# Side-chain edits in a minibinder against methyltransferase G

A phenylalanine on a helix, next to a strand rich in charged residues, marked the binding site on the target, ribosomal RNA small subunit methyltransferase G from Verrucomicrobiota. All structures and outcomes here were computed predictions; nothing was measured.

Target sequence: MADKNPFEKIPNLGPQKAGALFEFARLLREANAKVNLLSRKDTDDLEYRHVAFCAAISAFFTPAEGARIADVGSGGGLPGIVMAILYPQAEISMFDGVGKKIAMVNEMCERLSLKNARGFHARIEEQKGVFDYCTGRSVCALPAFFGFVKKKLAAGKRGSLENGVIYFKGGELEGELLKKNILPDARLDLEEFFGDPRFEGKSIMHFKARDAARI

Starting binder, 70 residues: MRRPVFEIRLSSGIPLDVYKIGDAYEVRRDGRPLYRMLPSELREAVAAIGFADDDEAELLDHLRVLAGLQ

The binder's first strand paired with the target strand, with backbone hydrogen bonds from V5, E7 and R9 to target D189, R187 and D185, respectively. Its second helix lay against target A59 and the phenylalanine, F60. Each mutant was made from, and compared with, the best design so far, called the parent.

## 1. F6→R

Binder F6, on the first strand, nestled against target F60, A186, R187 and L188. The predicted affinity conferred by F6→R trailed far behind the parent's, and the edit was dropped. The mutant could not be placed reliably on the target, probably because a charged group was ill suited to this largely nonpolar patch.

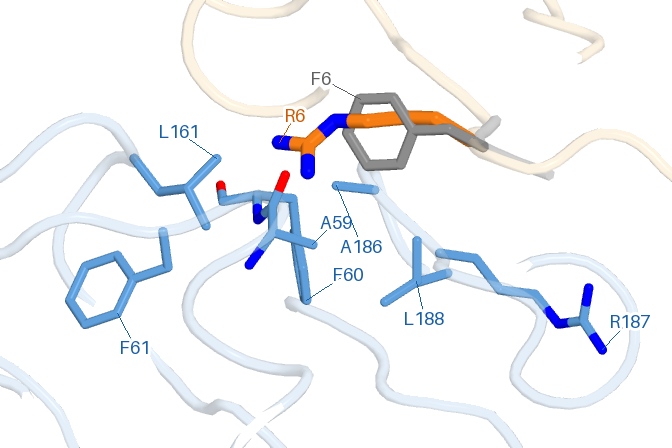
F6→R laid onto the parent's pose, with the old side chain gray, the new one orange and target residues, including F60, A186, R187 and L188, blue. Here and below, any dashes link polar atoms that lie close in one sampled model; a bond that most other predictions lack is treated as absent in the text.

## 2. P4→Y

Binder P4, in the loop before the first strand, only grazed target D189 and E192. The P4→Y mutant was predicted to bind far worse and was set aside. Its position on the target was uncertain. Proline's rigid ring may have helped to align the adjoining strand.

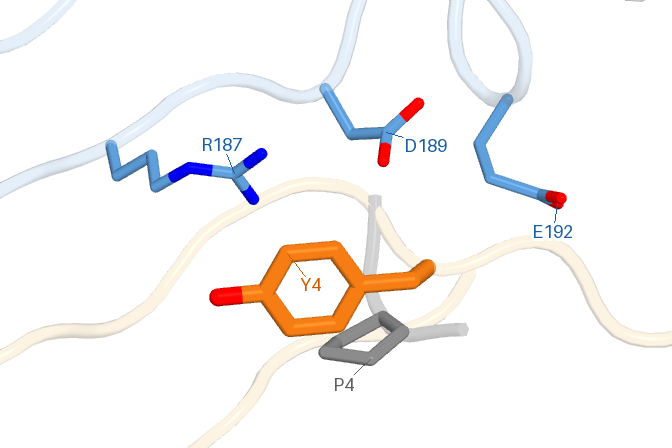
P4→Y laid onto the parent's pose, with target R187, D189 and E192.

## 3. L69→V

Binder L69, in the C-terminal loop, brushed target N12. On this prediction, L69→V made binding stronger, and the mutant became the parent. V69 had no consistent partner on the target, so the contacts did not explain the gain.

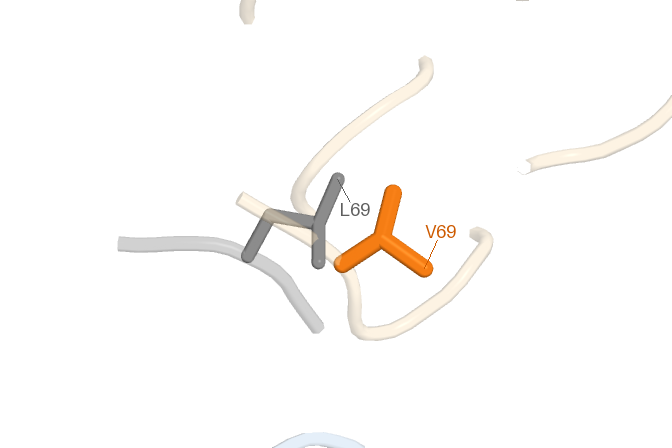
L69→V, with no target residue near enough to be drawn.

## 4. R3→Y

Binder R3, in the N-terminal loop, formed salt bridges with target D189, E191 and E192 and rested against E192. R3→Y weakened the modelled binding and was not kept. Tyrosine only skimmed D189 and E192, suggesting that a neutral ring could not replace a positive charge at this acidic cluster.

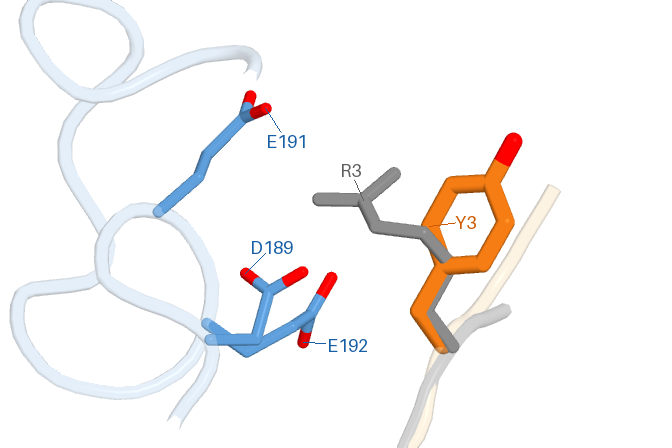
R3→Y beside target D189, E191 and E192.

## 5. E7→D

In this parent, binder E7 lay against target R187 and shared a backbone hydrogen bond with it. With E7→D, the binder was expected to bind worse, so glutamate stayed. The shorter aspartate kept the backbone bond and formed a salt bridge with R187 in place of the packing. These contacts offered no clear reason for the decline.

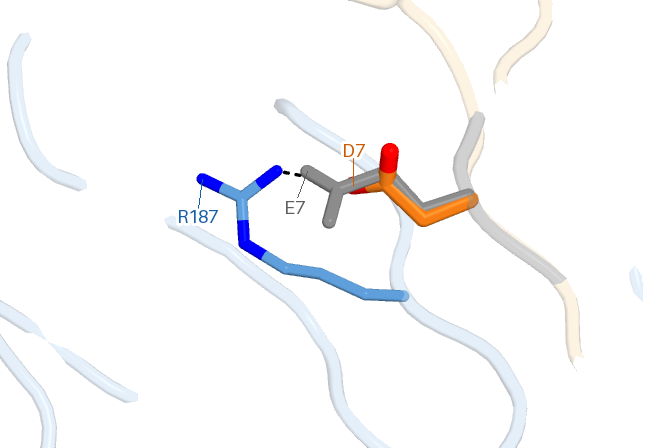
E7→D beside target R187.

## 6. G68→A

Binder G68, in the C-terminal loop, made glancing contact with target P11 and N12. The G68→A mutant's computed grip was looser than the parent's, and glycine was retained. The added methyl group did settle against P11, so the cost may have come from restricting a backbone that needed glycine's freedom.

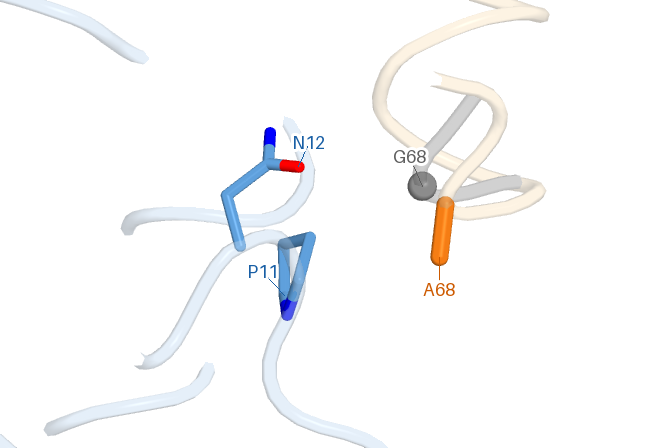
G68→A beside target P11 and N12.

## 7. V5→K

Binder V5 paired with the backbone of target D189, while its side chain leaned on E192 and F193. The predicted affinity with V5→K fell far below the parent's, and the edit was discarded.

Lysine kept the backbone bond and the F193 contact but no longer lay against E192. Binder V65 and L66 also lost their packing with target A59 and F193, respectively. A new salt bridge from binder R2 to target E192 and a hydrogen bond from binder S11 to target K208 did not compensate. Compact, nonpolar valine probably let strand and helix sit together more snugly near F193.

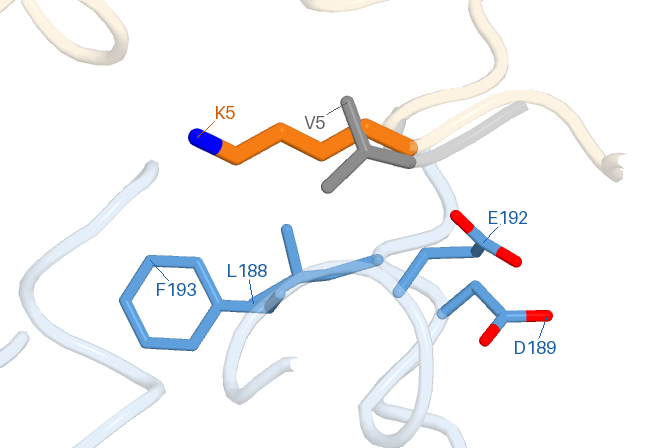
V5→K among target L188, D189, E192 and F193.

## 8. R3→N

This edit put asparagine in place of the binder arginine that bridged target D189, E191 and E192. The R3→N mutant probably bound worse, according to the prediction, and the parent stood. N3 still rested on E192 but formed no salt bridges. As with tyrosine, the missing charge was the likely cause.

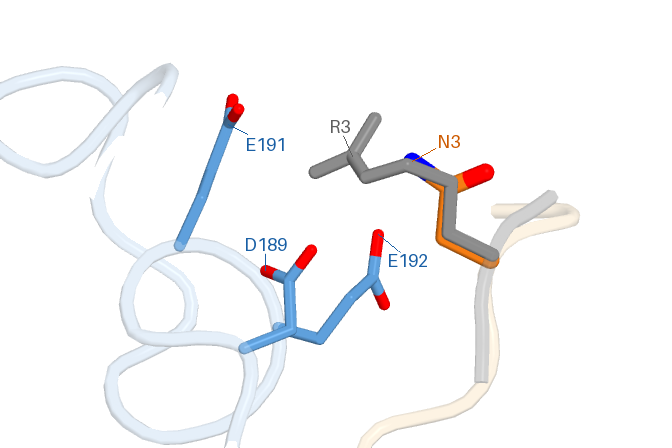
R3→N beside target D189, E191 and E192.

## 9. Y35→A

Binder Y35, on the fourth strand, had no persistent contact with the target. As modelled, Y35→A made binding stronger, and it joined L69→V in the parent.

A35 did not engage the target either, but contacts appeared elsewhere. Binder R2 formed a salt bridge with target E192, binder V65 met target F61, and the backbone of binder G68 hydrogen-bonded to target N12. Removing the bulky ring may have let the binder settle differently on the site.

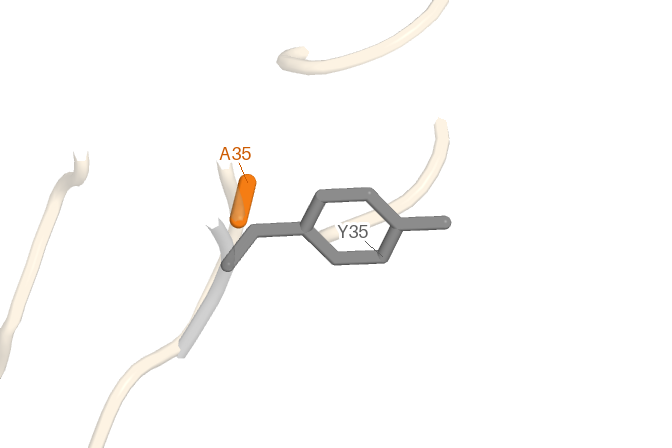
Y35→A, with no target residue near enough to be drawn.

## 10. R3→P

In the new parent, binder R3 still paired with target D189, E191 and E192. R3→P weakened the predicted binding and was not carried forward. Both P3 and binder R2 lay against E192, but the salt bridges from position 3 were gone, again pointing to the lost charge.

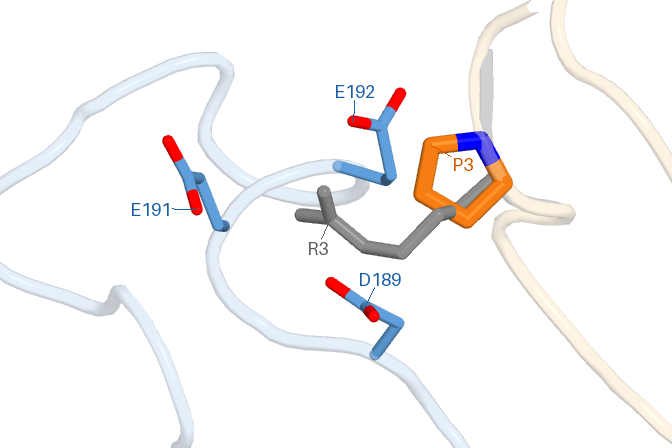
R3→P beside target D189, E191 and E192.

## 11. F6→R

This edit was repeated in the parent carrying V69 and A35, where binder F6 still sat against target F60, A186, R187 and L188. With F6→R, the binder was expected to bind far worse, and phenylalanine stayed. Again no dependable binding arrangement emerged, suggesting that the retained edits had not relieved the need for the ring.

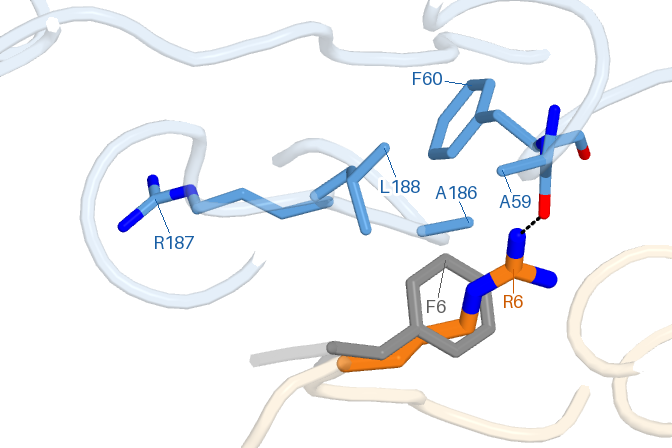
F6→R with target A59, F60, A186, R187 and L188.

## 12. F6→E

Here glutamate replaced the binder ring lying between target F60 and the target strand. The F6→E mutant's predicted grip was far looser than the parent's, and it was rejected. Its placement was also unresolved. Since both charges fared badly, the likely problem was exchanging a large hydrophobic surface for a group that prefers water.

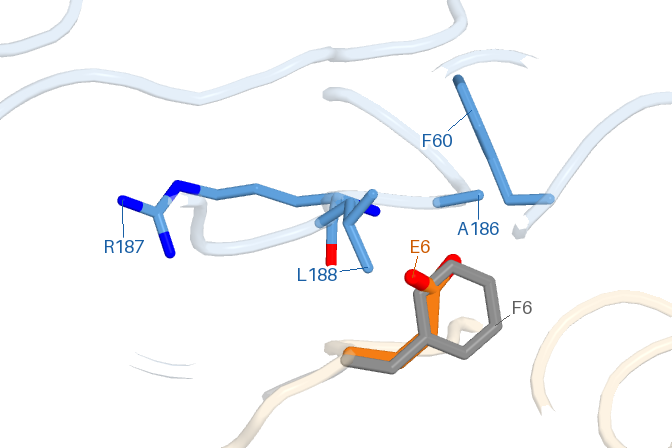
F6→E laid onto the parent's pose, with target F60, A186, R187 and L188.

## 13. L66→V

Binder L66, on the second helix, shared a backbone hydrogen bond with target A59. The computed affinity conferred by L66→V lagged far behind the parent's, so leucine remained. V66 lost that bond and scarcely reached A59, although binder S11 gained a hydrogen bond to target K208. Valine, shorter and branched near the backbone, suits helices less well and may have shifted the helix end.

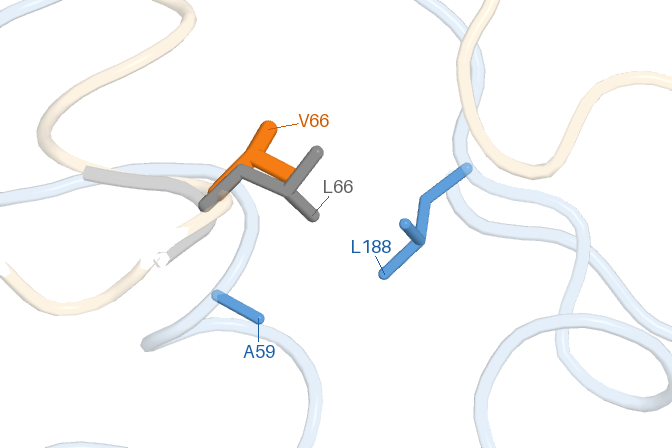
L66→V beside target A59 and L188.

## 14. E7→K

Binder E7 now engaged target R187 through packing, a salt bridge and a backbone hydrogen bond. The E7→K mutant was predicted to bind about equally well, and the parent was unchanged. Lysine kept only the backbone bond. The side-chain contacts therefore seemed dispensable, and lost packing alone could not account for the aspartate result.

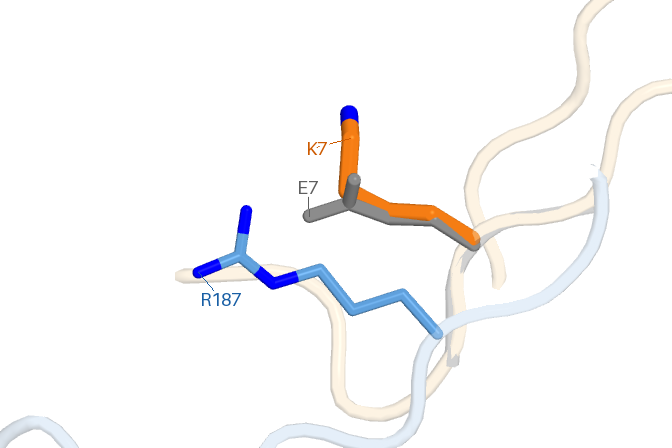
E7→K beside target R187.

## 15. D61→E

Binder D61, on the second helix, made no lasting contact with the target. On this prediction, D61→E made binding stronger, and the edit was kept. E61 formed a salt bridge with target K157 and rested against S160. The extra methylene probably brought the same negative charge within reach of this target loop.

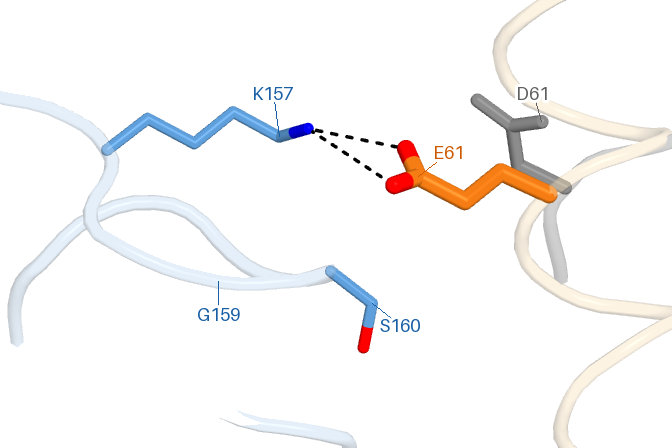
D61→E beside target K157, G159 and S160.

## The final design and what the predictions favored

The best design combined Y35→A/D61→E/L69→V. It was predicted to bind far better than the starting binder, and its interface was modelled with confidence.

Final binder: MRRPVFEIRLSSGIPLDVYKIGDAYEVRRDGRPLARMLPSELREAVAAIGFADDDEAELLEHLRVLAGVQ

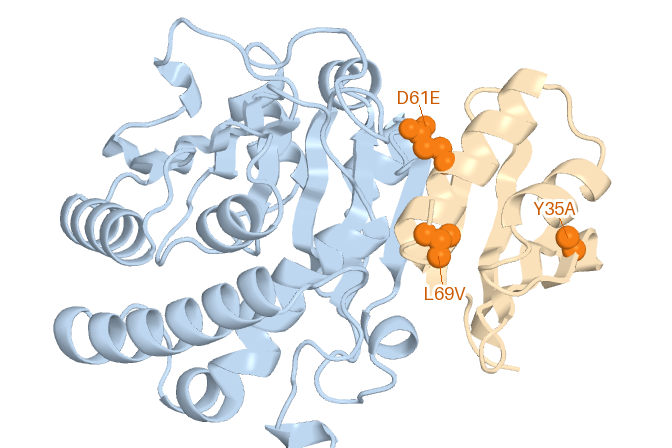
The final complex, with the target pale blue, the binder pale orange and side chains that differ from the start as orange spheres.

The predictions favored a binder strand paired through positions 5, 7 and 9 with target D189, R187 and D185. They preferred a compact nonpolar side chain at 5, against target F193, and a hydrophobic ring at 6, against target F60. Along the second helix, V65 covered target A59 to F61, and leucine at 66 preserved the backbone bond to A59.

Around this core, they favored long side chains of complementary charge: arginine at 3 for the target's acidic cluster and glutamate at 61 for target K157. Binder position 7 accepted glutamate or lysine, while smaller residues at 35 and 69 appeared to help indirectly. The predictions argued against charged residues at 5 or 6, neutral ones at 3, aspartate at 7 and valine at 66, and against giving up the binder's loop residues P4 and G68.